The target is a MoaD/ThiS family protein from a Chloroflexota bacterium.

Target sequence: MVKLILREKEYEVKPGMTLLSALQKISVIPESVIATRDGEMILDDEILKDGDVVKLIAVISGGDSFTTKDTKGH

Starting nanobody, numbered sequentially along the chain: QVQLVESGGGLVQPGGRLRLSCAASGFTSDIIIMQWYRQSPGTERELVAAIKVSIAYTDYGDSVKGRFTISRDNAKTTVYLEMNSLKPEDTATYYCSAKYSGNKYWGRGTQVTVSS

Modelled complex:
Amino acid sequence: MVKLILREKEYEVKPGMTLLSALQKISVIPESVIATRDGEMILDDEILKDGDVVKLIAVISGGDSFTTKDTKGH
Amino acid sequence: QVQLVESGGGLVQPGGRLRLSCAASGFTSDIIIMQWYRQSPGTERELVAAIKVSIAYTDYGDSVKGRFTISRDNAKTTVYLEMNSLKPEDTATYYCSAKYSGNKYWGRGTQVTVSS
């Protein structure tokens, strides 16, 4: 099996599929994450092999998710 | 044909700076990962810096973090490695690498020597 880890969640998919297919299967938007395997970034067309562990790092389109904007406690 | 051509290497004193360039051609999209590796004689290649070009997401090896910066030009065909506060330990052949369309490509390398 292949393991995909996003934050605290783990997903398992069968080996032999592309990263793109795996992300679609677990309902993760490919553009919303950076995928790494063994400390190296991988692209959507990477074939996943049995025993692979893929760490997914969420990315925020357009910069920071929310700025404080000098707010006093929000 | 995909080609990667490195430039900007040379001899520099400790504490100096250099800017490496990697000119990429033959790519038809910006869905690529560009990387800099380095290797000293008798050692394995070490990942120095990486950038996912489409979104400019960057990552660095621990030994260079804070001193080196990877970036791209607006046309997304050239990637740079700006090296500051250079140390003798940074002496190596620096290789540009790209992941694109299911393949990994390598340049020929450029030598960086940091010595008094």

All structures and binding outcomes here are computed predictions, with no experimental measurement behind them.

## Mutant 1

What happens when the binder takes Y57R in CDR2 together with G102W in CDR3?

Result: The mutant scores far below the starting design, which remains the baseline. Originally, Tyr57 rests against target Ile34, Met41 and Val59, and the backbone of Gly102 hydrogen-bonds to target Asp45. The model cannot place the mutant reliably, and either edit could be responsible.

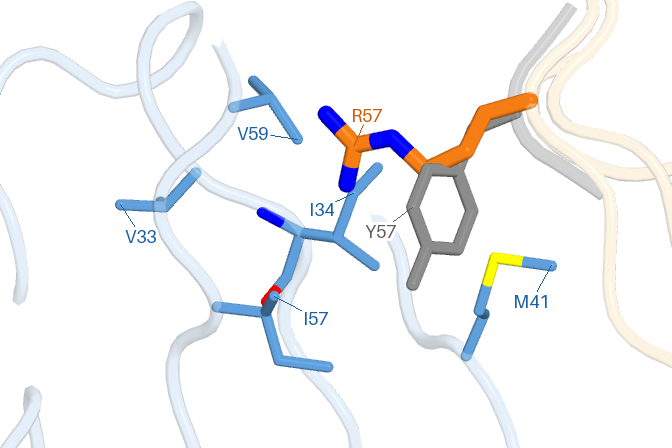
Y57R, overlaid on the earlier pose near target Ile34, Met41 and Val59, with the old side chain gray, the new one orange and target residues blue. Here and below, any dashes link polar atoms that lie close in one sampled model; the text follows the consensus of the predictions, so the two can differ.

## Mutant 2

How does A50H, which puts a ring in place of a methyl group in CDR2, fare?

Result: It ranks lower than the baseline and is dropped. Ala50 only grazes target Met41, and histidine yields no dependable binding geometry. A larger, polar side chain may fit poorly beside that methionine.

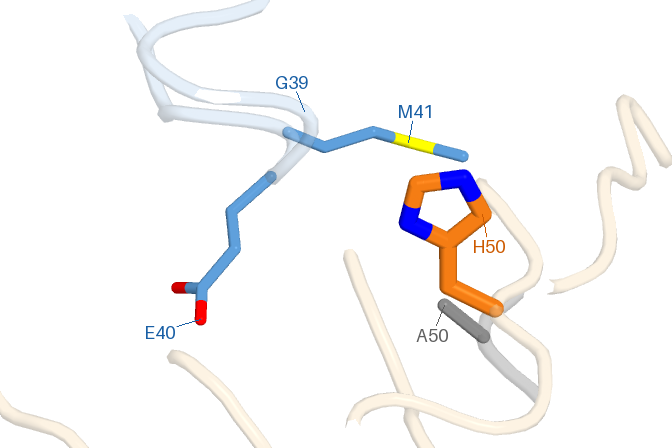
A50H near target Gly39, Glu40 and Met41.

## Mutant 3

What does Y57R do by itself?

Result: The edit is predicted to be strongly deleterious and is discarded. The complex is again uncertain, so losing the tyrosine is enough to do harm. Its flat ring probably suits the nonpolar patch of target Ile34, Met41 and Val59 better than a flexible, charged arginine does.

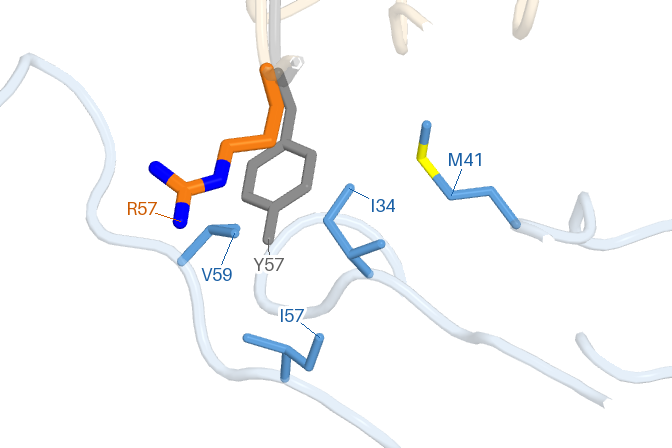
Y57R, overlaid on the earlier pose beside target Ile34, Met41 and Val59.

## Mutant 4

What comes of pairing Y57T with K99P in CDR3?

Result: The pair underperforms badly in silico, so the baseline stands. Lys99 forms a salt bridge with target Glu40 and hydrogen-bonds to the backbone of target Met41. Proline can do neither, and threonine offers much less surface than Tyr57. No reliable pose emerges, and the two effects cannot be separated.

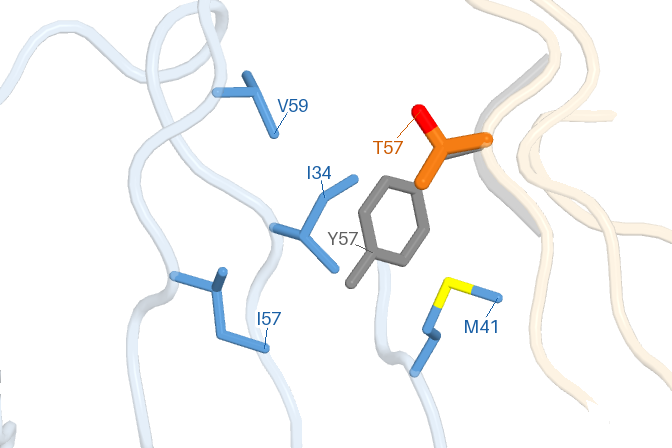
Y57T, overlaid on the earlier pose beside target Ile34, Met41 and Val59.

## Mutant 5

How does the binder respond to K99M, an uncharged side chain of similar length?

Result: By the model, it is far less likely to bind, and Lys99 stays. The mutant has no trustworthy placement. Methionine lacks the amino group that engages target Glu40 and the Met41 backbone, which suggests that length alone is insufficient here.

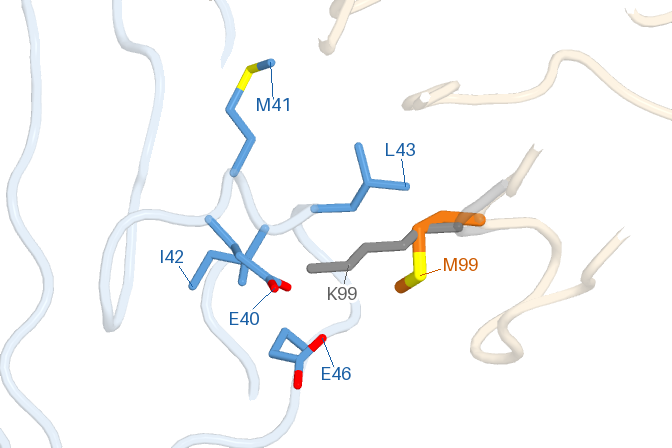
K99M, overlaid on the earlier pose near target Glu40 and Met41.

## Mutant 6

What is the effect of Y100W, a larger aromatic in CDR3?

Result: It ranks far lower and is set aside. Tyr100 merely brushes target Leu43, yet tryptophan leaves the model unsure of the complex. So faint a contact does not explain the drop; the extra bulk might disturb the loop that carries Lys99.

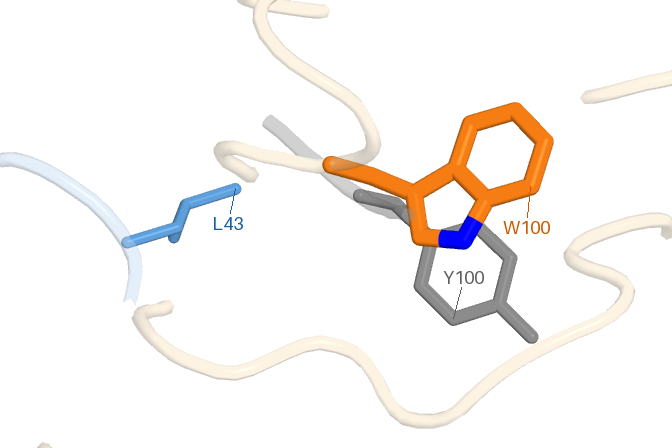
Y100W near target Leu43.

## Mutant 7

What follows from I31N, a switch from nonpolar to polar in CDR1?

Result: The mutant scores far above the baseline and replaces it. Ile31 hardly reaches target Leu43, whereas Asn31 hydrogen-bonds to target Asp44. An amide is a natural partner for a carboxylate, and this pairing appears to outweigh the accompanying loss of the bond between binder Gly102 and target Asp45.

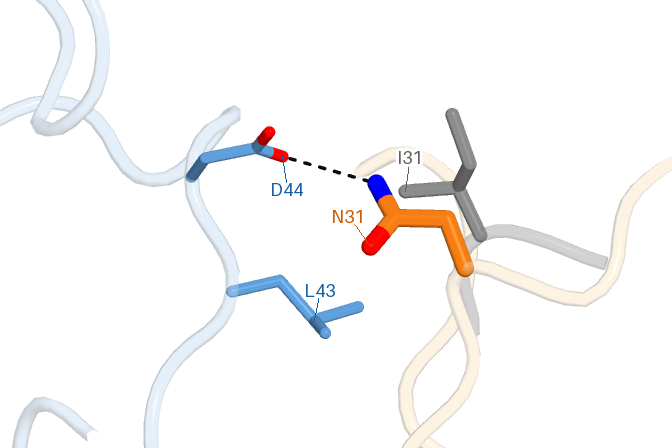
I31N beside target Leu43 and Asp44.

## Mutant 8

With Asn31 in place, what does I55M do in CDR2?

Result: It is predicted to be beneficial and is carried forward. In the baseline, Ile55 only skims target Ile34, while Met55 settles against both Ile34 and Val59. The longer, unbranched chain probably reaches this nonpolar surface more easily.

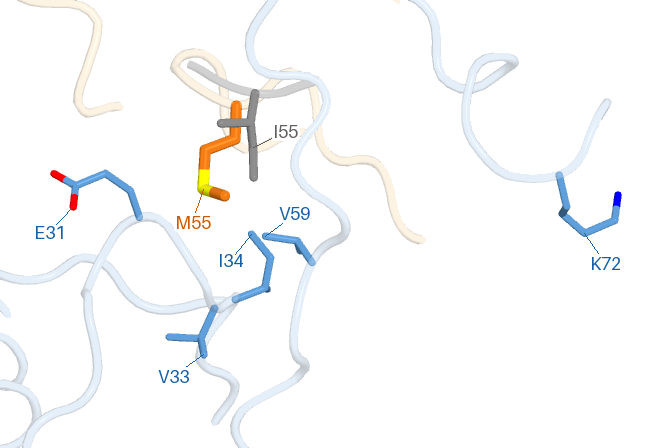
I55M near target Ile34 and Val59.

## Mutant 9

How does I32Y, an aromatic ring in CDR1, compare?

Result: It underperforms the baseline in silico, so Ile32 is retained. Both side chains make only glancing contact with target Leu43. The ring adds no evident interaction, and the contacts leave the decline unexplained.

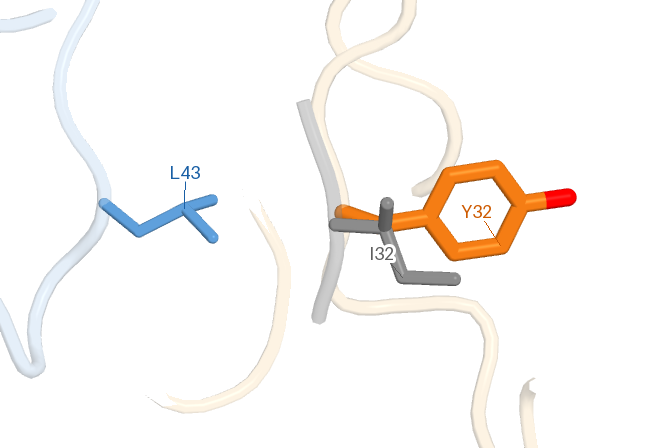
I32Y near target Leu43.

## Mutant 10

What happens when CDR1 receives both N31Y and I33V?

Result: The mutant ranks far lower and is not kept. Asn31 bonds to target Asp44, and Ile33 nestles against target Met41, Ile42 and Leu43; after the edits, the pose is uncertain. Losing the amide, shortening the nonpolar side chain, or both could account for this.

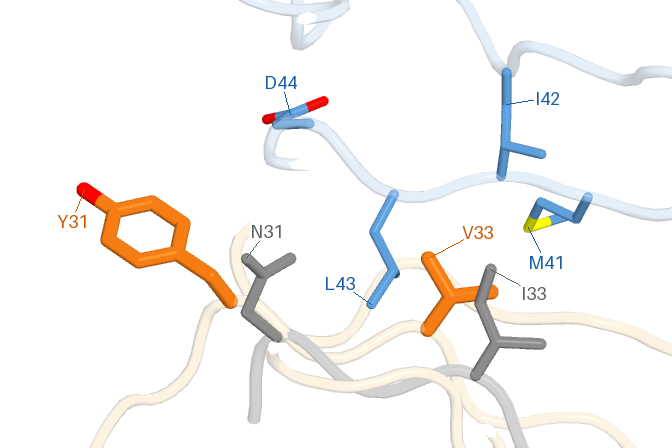
N31Y and I33V near target Met41, Ile42, Leu43 and Asp44.

## Mutant 11

What does the larger, nonpolar side chain of A50L bring to CDR2?

Result: The edit is predicted to be strongly deleterious, and Ala50 stays. Leu50 presses on target Met41 more than alanine does, and binder Asn31 gains contact with target Leu43. However, framework Tyr37 loses its hydrogen bond to target Glu40, and binder Lys52 leaves target Ile34. Taken with A50H, this suggests that bulk here disturbs the surrounding fit.

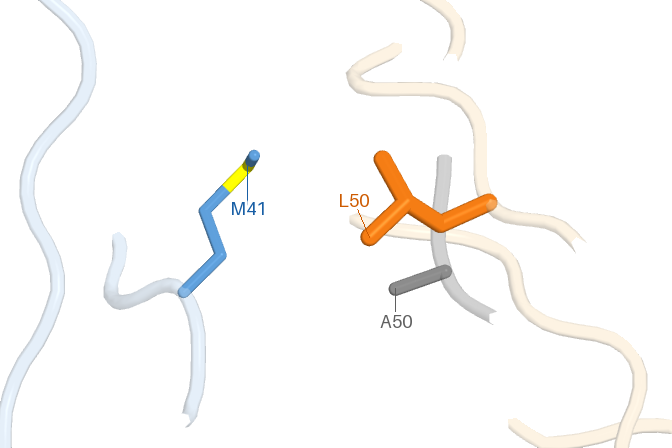
A50L beside target Met41.

## Mutant 12

How does the neighboring CDR2 edit I51W turn out?

Result: It scores below the baseline and is dropped. Tryptophan, like isoleucine, has only marginal contact with target Met41, so the interface offers no explanation. This position usually faces into a nanobody's own fold, where a large ring may be awkward.

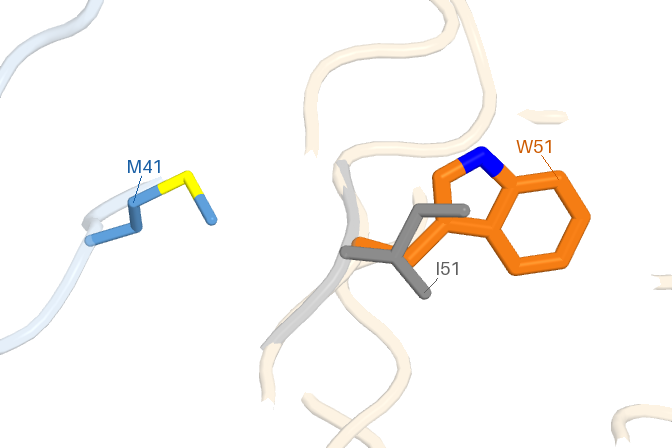
I51W near target Met41.

## Mutant 13

What does Y57H, a smaller and more polar ring, do?

Result: The model finds this mutant far less likely to bind, so Tyr57 remains. His57 still lies against target Ile34 and Val59 but misses Met41, while binder Lys52 and Met55 both lose their packing with Ile34. As the arginine result also suggests, the broad tyrosine ring seems important to this nonpolar cluster.

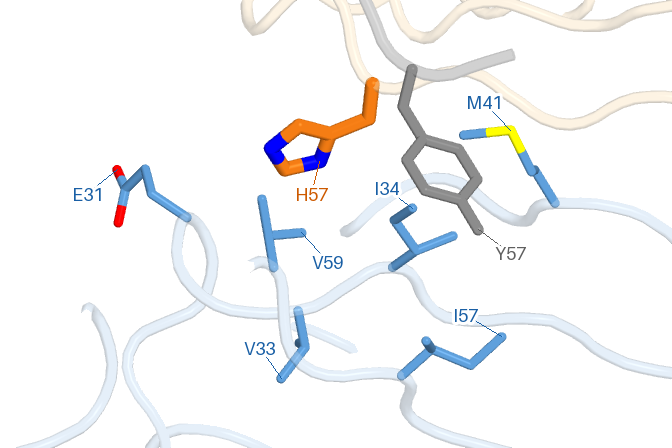
Y57H near target Ile34, Met41 and Val59.

## Mutant 14

What is the outcome of combining K99S and Y100L in CDR3?

Result: The combination scores far below the baseline and is discarded. Ser99 just grazes target Leu43, giving up lysine's links to Glu40 and the Met41 backbone. Leu100 brushes target Asp45 as well as the Leu43 that tyrosine skims. The loss fits the K99M result, although Y100L may contribute too.

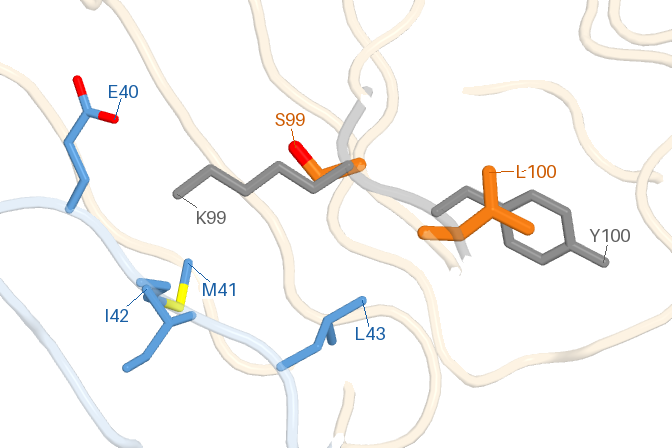
K99S and Y100L near target Glu40, Met41 and Leu43.

## Mutant 15

What happens when D59T removes a negative charge from CDR2?

Result: The mutant ranks lower, leaving the baseline unchanged. Thr59 leans on target Met41, which Asp59 scarcely meets, but binder Lys52 loses contact with target Ile34. As with A50L, extra packing on Met41 may come at a cost elsewhere.

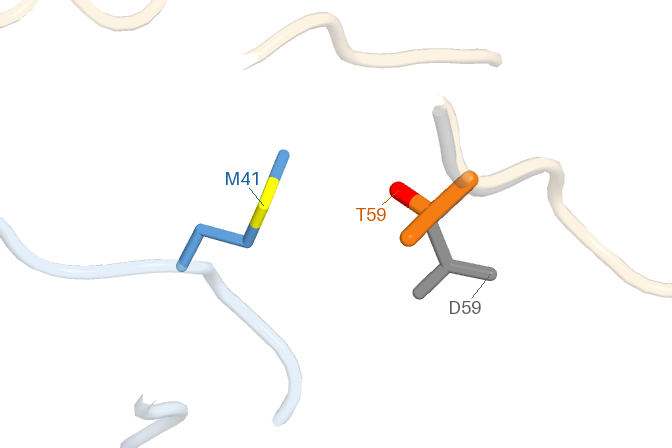
D59T beside target Met41.

## Mutant 16

How do S101T and G102R fare together in CDR3?

Result: They outperform the baseline in silico, and both are adopted. Thr101, like serine, only brushes target Asp45. Gly102 has by now regained its backbone hydrogen bond to Asp45; Arg102 bonds to that residue's backbone and also lies against Asp45 and target Ile47. A long, positive side chain plausibly suits this acidic and nonpolar spot, but neither edit is tested alone.

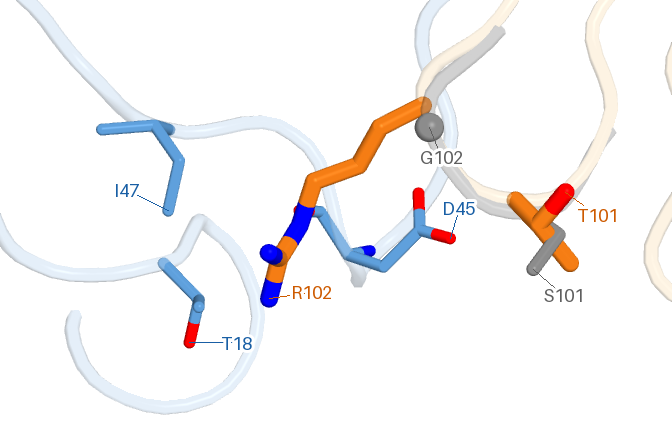
S101T and G102R near target Thr18, Asp45 and Ile47.

## Mutant 17

What does K52L, a change from charged to nonpolar in CDR2, do?

Result: It is predicted to be strongly deleterious, and Lys52 is kept. The lysine lies across target Ile34 and Met41, whereas leucine retains only Met41. Lysine's long hydrocarbon stem probably spans a distance that the shorter, branched leucine cannot.

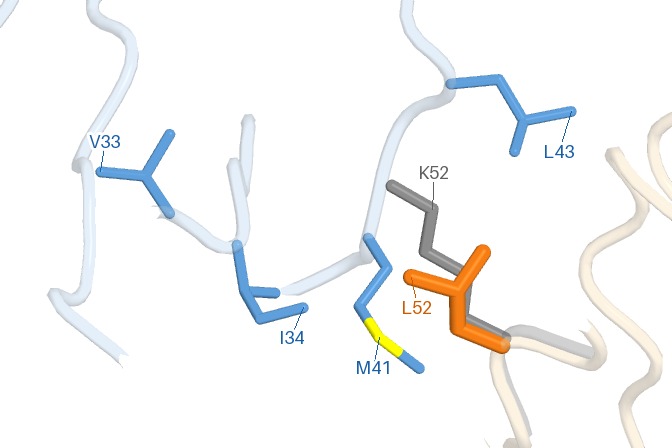
K52L near target Ile34 and Met41.

## What the target asks of a binder

The best design overall is mutant 16, carrying I31N, I55M, S101T and G102R. It ranks far above the starting nanobody, and its interface is predicted with confidence.

Final sequence: QVQLVESGGGLVQPGGRLRLSCAASGFTSDNIIMQWYRQSPGTERELVAAIKVSMAYTDYGDSVKGRFTISRDNAKTTVYLEMNSLKPEDTATYYCSAKYTRNKYWGRGTQVTVSS

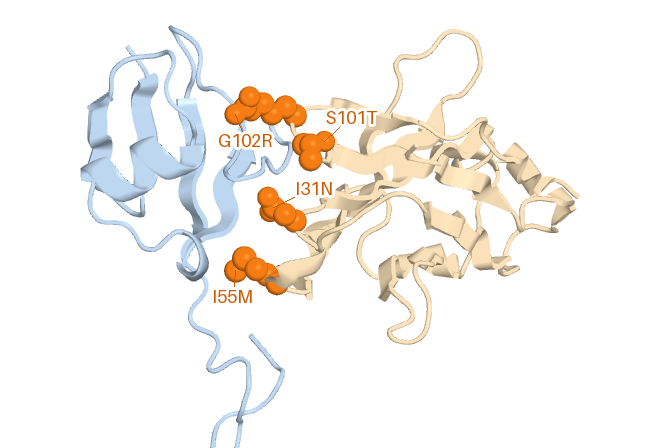
The final complex, with the target pale blue, the binder pale orange and the side chains that differ from the start as orange spheres.

The predictions favor long or broad side chains over the target's nonpolar Ile34, Met41 and Val59. Binder Tyr57 covers that patch, Lys52 spans Ile34 and Met41, and Met55 rests on Ile34, though it no longer packs against Val59 in the final model. Nearby, binder Ile33 provides nonpolar contact with target Met41, Ile42 and Leu43.

At the target's acidic residues, the predictions favor positive charges and hydrogen-bond donors. Target Glu40 takes salt bridges from binder Lys99 and Lys104 and a hydrogen bond from Tyr37, with Lys99 also engaging the Met41 backbone. Target Asp44 pairs with binder Asn31, and target Asp45 and Ile47 accommodate Arg102, whose benefit is seen only alongside Thr101.

The model disfavors replacing binder Tyr57, Lys99 or Lys52, enlarging Ala50, and putting bulkier rings at positions 32, 51 or 100. It also argues against pursuing extra contact with target Met41, as in A50L and D59T, when that pulls the binder away from target Ile34.